Designing an antibody Fv against AcpP

The target is the putative acyl carrier protein AcpP from Magnetospira sp.: MSQETMETEVRHLLAAIIDTDAAALTPEAAINSFPGWDSFAHMNIMMMLNETFQVPIDETTIIRCTSLSGILEMLKT

Our starting Fv, with heavy (H:) and light (L:) chains each numbered sequentially: VH: EVQLVQSGAEVKKPGSSVKVSCKASGYTFTDYYIHWVRQAPGQGLEWIGYINPKRDHTKYAQKFQGRVTLTSDKSTSTAYMELSSLRSEDTAVYYCARLDLSRLTMDVWGQGTTVTVSS VL: DIQMTQSPSSLSASVGDRVTITCRASEHIFHSLSWYQQKPGKVPKLLIYNINKLHEGVPSRFSGSGSGTDFTLTISSLQPEDVATYYCQHHLSAPLTFGQGTRLEIK

Modelled complex:
């Protein structure tokens, strides 16, 4: 999967969980600052990342994946 | 040991408001969301909304938007639901439940508060 | 809003029967699916979280399965104390809607 295709997929999945337009998600979009991205939404995002991209759910990943840019950085590895 | 204890039954007239309390004990109140769910007689469960006591963030089902207010008091470990402009179809048992963020499920429920709206 | 549709609305079965209850979400909900049990006159009680994980103290005859939009609760051998209404619920996004419930009775 190309990086651009992965970024597009991530934006669409986040948008569904947060209930927003994918285009509104800038790289700076983050927990507790972007509308609808609260701790509840964030745990759903972590479950989605685990199911779709096999990201482990632990204290490290929960903190590292708190913004769109952080999620995309996590997925490059 | 973890408990949610709700206030007692209420009988209300149409057009009035009700405020139900939900007192938490046995855990760190601000670490869990409080959800509110109701059940009309003979009917299923209906989600109303939640509050995060740590940040006072709330979300409501659109059906209740404008009529429901969820609040919490950290000093007494108590959550509140206020429902205004009551109608007969608001007659139900109202539950509070805490939500565990690691599982995103309602693992502990209050005993329920019966609200009866009649003219 | 994501709608949750349960099937059947009610059923009767004999002690020892295998019982299945289905739940369909109107959209893909990932692992965001739980099952609750409500015995007559009691408060709801969590049975299963994340599709197939049993909550503490839940008997092993209960199991969950499914993915995406289609989910199943199974009781491998029905017991008299399993008389209840069963609800599925999603928690992907607000509103956290429940299915309409499935009433289970003993023949």
């Amino acid at each position: 999967m190309s990086q651009e295709t992965m970024e597009t997929e991530v934006r669409h999945l986040l948008a569904a969980i947060i209930d927003t337009d994918a285009a509104a998600l800038t790289p700076e979009a983050a927990i507790n600052s972007f509308p609808g991205w609260d701790s509840f939404a964030h745990m759903n995002i972590m479950m989605m990342l685990n199911e779709t991209f096999q990201v482990p759910i632990d204290e490290t990943t929960i903190i590292r994946c708190t913004s769109l840019s952080g999620i995309l950085e996590m997925l490059k590895t | 040991e973890v408990q949610l204890v709700q206030s007692g039954a209420e009988v209300k007239k149409p057009g009035s408001s009700v405020k139900v309390s939900c007192k938490a004990s046995g855990y760190t109140f601000t670490d869990y969301y409080i959800h509110w769910v109701r059940q009309a007689p003979g009917q299923g469960l209906e989600w109303i909304g939640y509050i995060n006591p740590k940040r006072d963030h709330t979300k409501y089902a659109q059906k209740f938007q404008g009529r429901v207010t969820l609040t919490s008091d950290k000093s007494t470990s108590t959550a509140y639901m206020e429902l205004s402009s009551l109608r007969s179809e608001d007659t139900a048992v109202y539950y509070c439940a805490r939500l565990d963020l690691s599982r995103l499920t309602m693992d502990v429920w209050g005993q329920g508060t019966t609200v009866t709206v009649s003219s | 809003d994501i709608q949750m549709t349960q099937s059947p609305s009610s059923l009767s079965a004999s002690v020892g029967d295998r019982v299945t209850i289905t739940c369909r979400a109107s959209e893909h909900i990932f692992h965001s699916l739980s099952w609750y049990q409500q015995k007559p006159g009691k408060v709801p009680k969590l049975l299963i979280y994340n599709i197939n994980k049993l909550h503490e103290g839940v008997p092993s005859r209960f199991s969950g399965s499914g993915s995406g939009t289609d989910f199943t609760l199974t009781i491998s051998s029905l017991q008299p104390e399993d008389v209840a209404t069963y609800y599925c619920q999603h928690h992907l996004s607000a509103p956290l809607t429940f299915g309409q419930g499935t009433r289970l009775e003993i023949k």

Every structure and binding outcome here is a computed prediction, and none has been measured in the lab.

Design 1. We begin with H:R55->Y/H:L104->F. In CDR-H2, H:R55 rests against target N32; in CDR-H3, H:L104 lies across target F40, M43, N44 and M47. (Target residues carry no prefix.) This variant is one to drop, with far weaker predicted binding. It finds no reliable placement on the target. A ring may be too bulky where the leucine sits, but we cannot separate the two mutations.

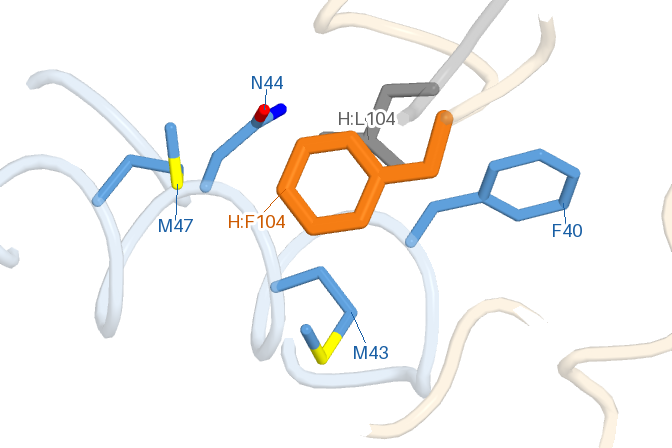
H:L104->F beside target F40, M43, N44 and M47, with the old side chain gray, the new one orange and the target's residues blue. Throughout, dashed lines are the polar contacts of just the one model drawn; the text follows the consensus of the predictions, so the two can differ.

Design 2. Next is H:K54->E, at a CDR-H2 position with no lasting target contact. Following this mutation, the binder is predicted to bind more tightly, and it becomes the running best. The glutamate makes no lasting contact either, so the contacts leave the gain unexplained.

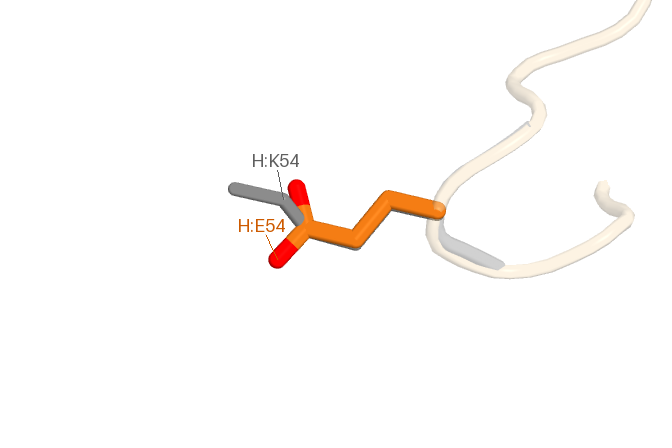
H:K54->E, with no target residue near enough to draw.

Design 3. Now L:F30->I, in CDR-L1, where the phenylalanine touches L13, M48 and E51. Predicted affinity decreases relative to the running best. Isoleucine keeps only M48, and a hydrogen bond from H:K59 to the G36 backbone disappears. The broad ring probably spans this helical surface better than a short, branched chain.

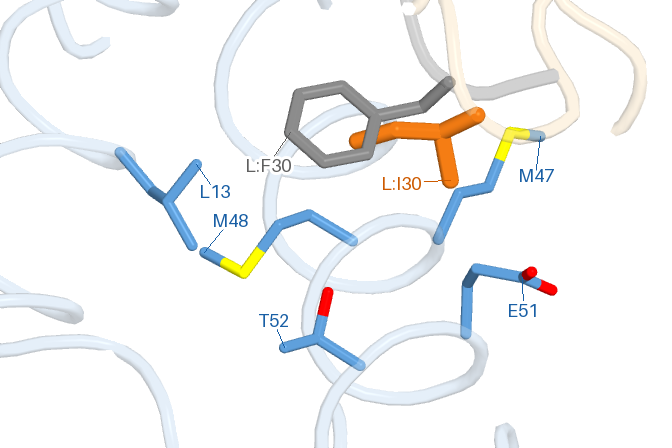
L:F30->I with target L13, M47, M48, E51 and T52.

Design 4. Consider H:Y50->F. This CDR-H2 tyrosine hydrogen-bonds to D38 and leans on F40. The mutation yields a binder expected to grip less firmly than the running best. Phenylalanine only grazes D38, and both the H:K59 bond to G36 and the L:S93 contact with I17 go. Since only a hydroxyl has been removed, its bond to the aspartate likely matters.

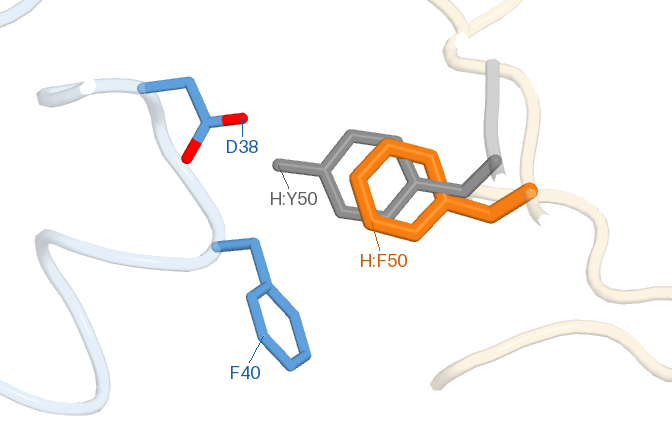
H:Y50->F with target D38 and F40.

Design 5. Take H:Y50->I/L:F30->I, replacing the tyrosine on D38 and F40 and the phenylalanine on L13, M48 and E51. Modelled binding deteriorates sharply. H:I50 has no lasting contact, L:I30 now touches L13 and I17, and contacts with N32, G36 and S39 fall away. The light-chain mutation already hurts alone, and losing both ring and hydroxyl at H:50 plausibly compounds it.

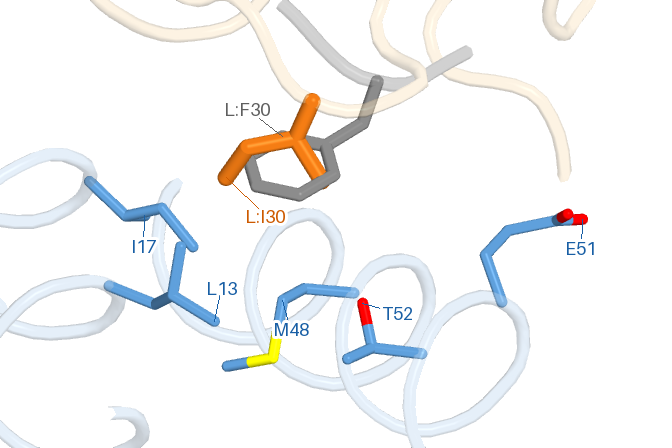
L:F30->I with target L13, I17, M48, E51 and T52.

Design 6. With H:Y50->W, we put a larger ring in place of the tyrosine that meets D38 and F40. The variant is predicted to bind worse, so we drop it. Tryptophan touches F40 but makes no bond to D38. The backbone bonds from H:Y33 to S39 and H:K59 to G36 vanish, as does the H:L101 contact with F40. An aromatic ring seems insufficient without a well-placed hydroxyl.

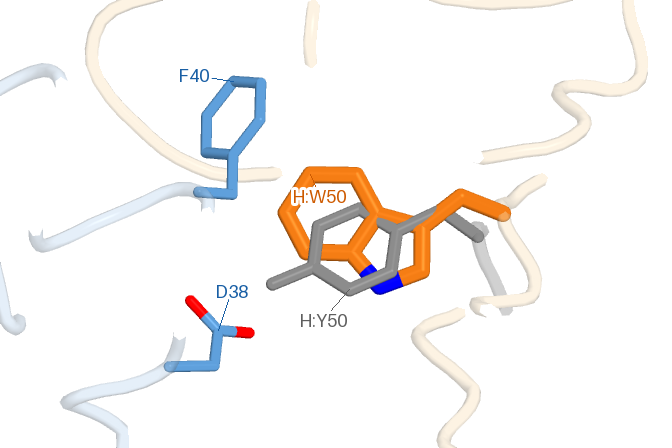
H:Y50->W with target D38 and F40.

Design 7. Here we have H:K59->S/L:A94->Y. The CDR-H2 lysine lies against G36 and bonds to its backbone; the CDR-L3 alanine has no regular partner. Following these mutations, the binder is expected to bind far less tightly. Serine loses G36, the new tyrosine meets F40, and the binder shifts, costing H:Y33 its backbone bonds to S39 and F40. Lost reach or crowding around F40 could each be responsible.

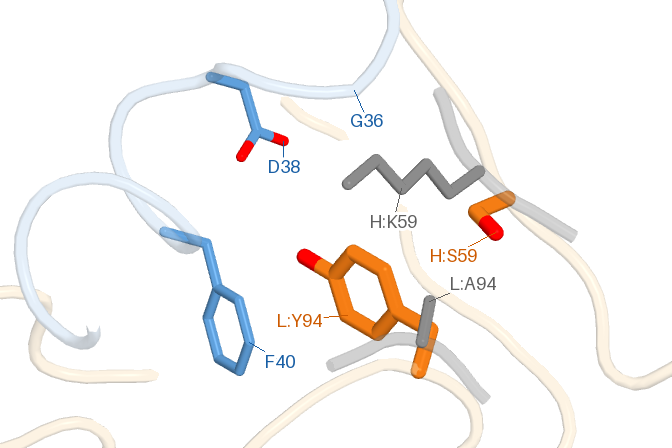
H:K59->S/L:A94->Y with target G36, D38 and F40.

Design 8. We turn to L:L92->V in CDR-L3. The leucine nestles against I17 and N44, and its backbone hydrogen-bonds to N44. Computed affinity decreases steeply against the running best. No dependable binding arrangement emerges. Valine is shorter and branches next to the backbone, so it may both fall short of I17 and disturb the bond to N44.

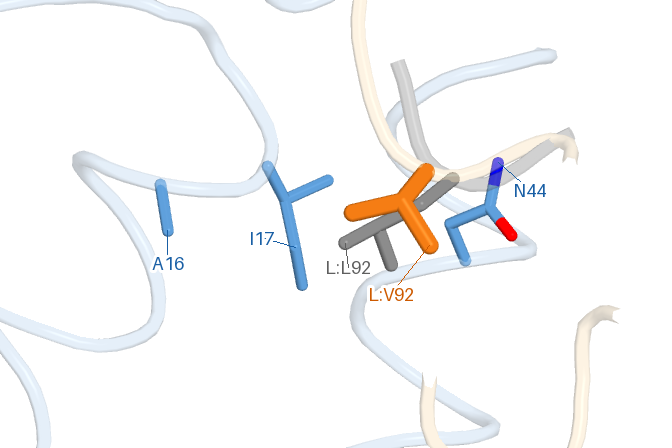
L:L92->V, laid onto the earlier design's pose, with target A16, I17 and N44.

Design 9. Now H:R55->M/L:S32->A. The arginine touches N32, and the CDR-L1 serine hydrogen-bonds to N44. The pair yields a binder predicted to grip more firmly, and we carry both forward. Methionine still touches N32, while alanine only brushes N44. Neighboring L:H31 leaves E51 to bond with N44 and contact M47. That rearrangement may help, but this design cannot assign the credit.

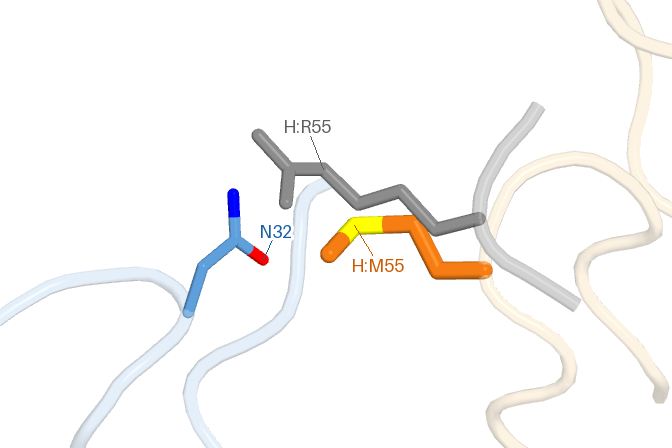
H:R55->M with target N32.

Design 10. Next comes L:H31->Y/L:L96->W. The CDR-L1 histidine bonds to N44, touches M47 and makes a backbone bond to E51; the CDR-L3 leucine sits against F40. Predicted binding deteriorates badly. The binder docks differently, with the tyrosine on F40, M43 and M47 and the tryptophan bonded to E51. Perhaps the original arrangement has no room for one or both larger rings.

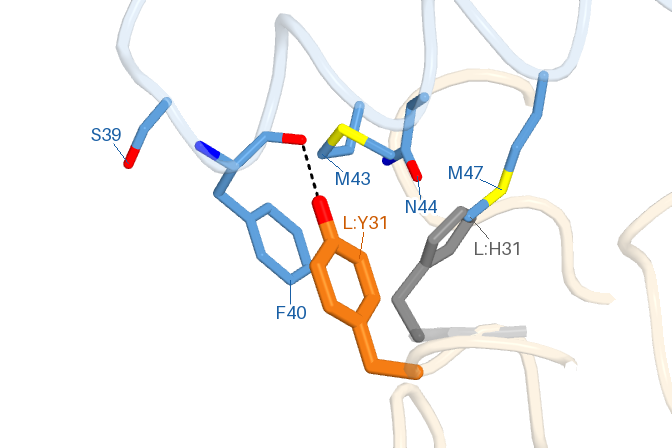
L:H31->Y, with the old binder laid onto the new pose, beside target S39, F40, M43, N44 and M47.

Design 11. In L:L92->V/L:S93->Y, both original CDR-L3 residues touch I17, and the leucine's backbone bonds to N44. We drop this variant, whose modelled binding is far worse. The binder shifts, both new residues merely skim the helix around F40 and N44, and the H:K59 and L:H31 bonds to G36 and N44 break. Valine was very costly alone, so we can say only that tyrosine does not rescue it.

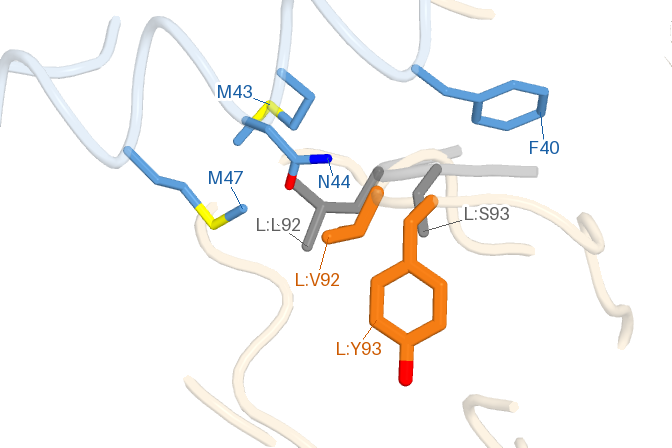
L:L92->V/L:S93->Y, with the old binder laid onto the new pose, beside target F40, M43, N44 and M47.

Design 12. Let us try H:L99->V, shortening a CDR-H3 residue that touches F40. Following this mutation, the binder is expected to bind more tightly, making it our running best. Valine retains F40, H:H35 joins it there, and H:Y50 and H:H57 close against D38. In exchange, H:L101 leaves F40, H:L104 leaves N44 and L:F30 leaves L13. The smaller side chain may let F40 settle more snugly into the heavy chain.

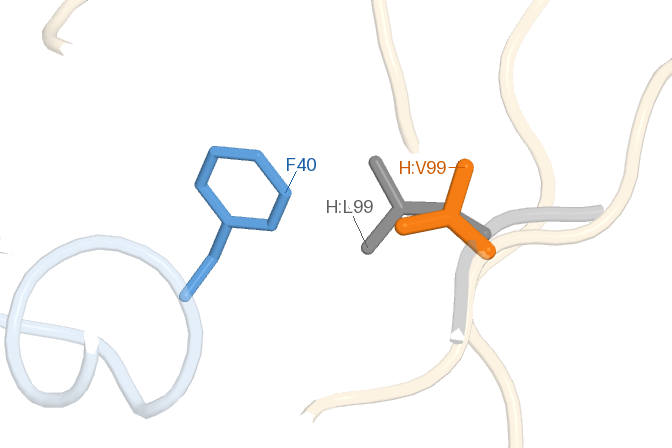
H:L99->V with target F40.

Design 13. Consider H:Y33->D/L:H31->L. The CDR-H1 tyrosine bonds to D38 and to the backbone of S39 and F40, lying against both; the histidine currently touches M47 and bonds to E51. Predicted affinity decreases greatly relative to the running best. Aspartate scarcely reaches F40, and leucine keeps only M47. Both sites lose their hydrogen bonds, and a negative charge near D38 may add repulsion, though neither mutation is isolated.

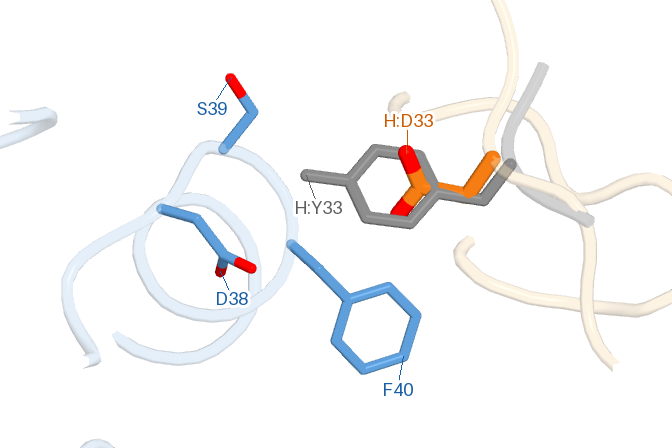
H:Y33->D with target D38, S39 and F40.

Design 14. Now L:A32->N/L:L92->T. The alanine touches M47, while the leucine holds I17 and N44. This yields a binder computed to grip far less firmly than the running best. It has no trustworthy docked position. Threonine shares valine's short, branched shape and may cause the same trouble, but the larger asparagine could also contribute.

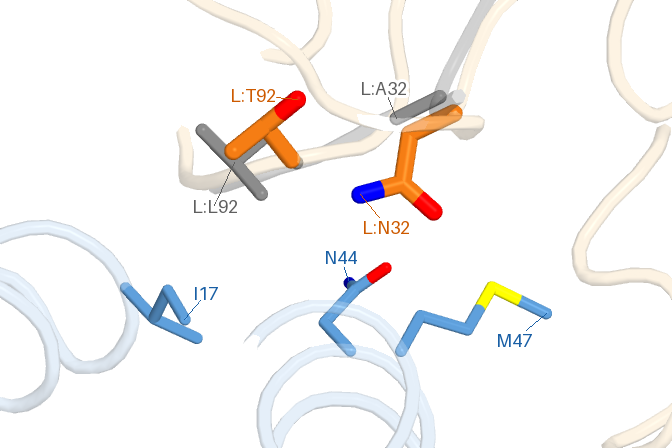
L:A32->N/L:L92->T with target I17, N44 and M47.

Design 15. H:M55->R restores the starting residue where methionine now only grazes N32. Predicted binding persists about unchanged, so we keep methionine. Arginine rests on N32 again, while H:H57 loses D38. With this position so indifferent, the gain in design 9 probably came from L:S32->A, although the background has since changed.

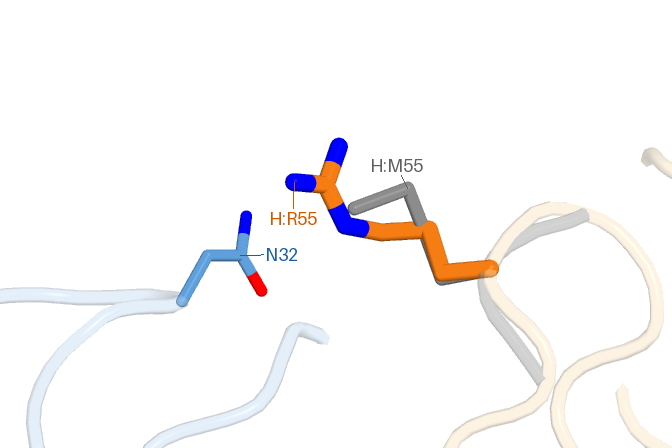
H:M55->R with target N32.

Design 16. Nearby in CDR-H2 we make H:H57->N, replacing a histidine that touches N32 and D38. The prediction is essentially no gain and no loss, and histidine stays. Asparagine hydrogen-bonds to D38, and H:L104 regains N44. The new bond may simply offset the lost ring contacts.

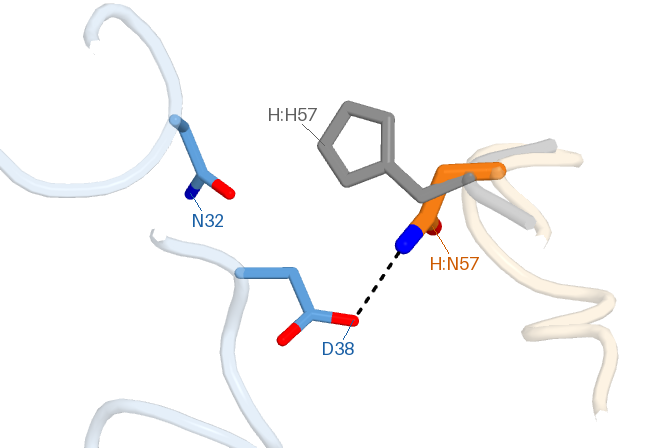
H:H57->N with target N32 and D38.

Design 17. With L:S93->A, we remove the hydroxyl from a serine touching I17. The binder is expected to bind about as tightly as the running best, which stays in place. Alanine still touches I17, and L:F30 recovers L13. The hydroxyl appears dispensable beside this nonpolar partner.

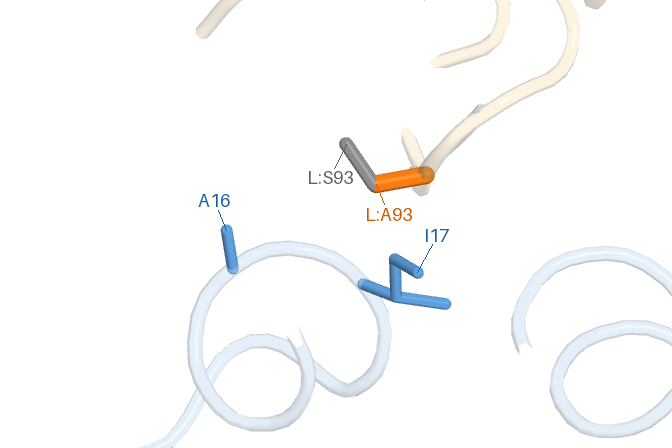
L:S93->A with target A16 and I17.

Design 18. Take L:A32->Y, exchanging the small residue against M47 for a large ring. Modelled affinity decreases sharply against the running best. Tyrosine bonds to the backbone of N44 and M48 and lies on N44 and M47, and CDR-H3 gains contacts too. However, H:K59 loses G36 and H:H57 loses N32. The ring may act as a wedge, improving local contacts while prying CDR-H2 away.

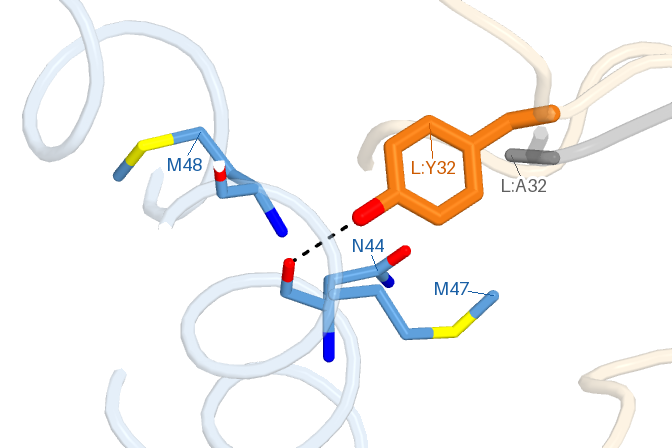
L:A32->Y with target N44, M47 and M48.

The overall best is design 12, carrying H:K54->E/H:R55->M/H:L99->V/L:S32->A, with a confidently modelled interface and far better predicted binding than the start: VH: EVQLVQSGAEVKKPGSSVKVSCKASGYTFTDYYIHWVRQAPGQGLEWIGYINPEMDHTKYAQKFQGRVTLTSDKSTSTAYMELSSLRSEDTAVYYCARVDLSRLTMDVWGQGTTVTVSS VL: DIQMTQSPSSLSASVGDRVTITCRASEHIFHALSWYQQKPGKVPKLLIYNINKLHEGVPSRFSGSGSGTDFTLTISSLQPEDVATYYCQHHLSAPLTFGQGTRLEIK

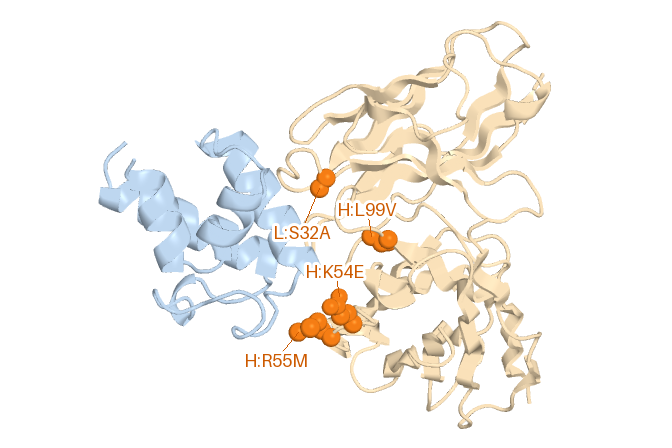
The whole final complex, with the target pale blue, the binder pale orange and side chains that differ from the start as orange spheres.

So what does this target want? The predictions favor a close enclosure around F40, built from H:Y33, H:H35, H:Y50, H:V99, H:L104, L:H91 and L:L96, with valine preferred to leucine at H:99. Beside it, they favor hydrogen-bond donors: a tyrosine hydroxyl at H:50 for D38 and, on evidence from paired mutations, tyrosine at H:33 for D38 and the neighboring backbone, and a long lysine at H:59 for G36.

On the light chain, they favor leucine at L:92 against I17, with the L:91 and L:92 backbone bonded to N44. Along M47, M48 and E51, they favor phenylalanine at L:30, a small alanine at L:32 and, less certainly, histidine at L:31. Glutamate is preferred to lysine at H:54, for reasons the contacts do not reveal. There is some freedom elsewhere: methionine or arginine at H:55, histidine or asparagine at H:57, and serine or alanine at L:93.

The predictions argue against losing the H:50 hydroxyl, against short, branched residues at L:30 or L:92, and against bulk at L:32 or, more tentatively, around F40, even when that bulk makes new contacts of its own.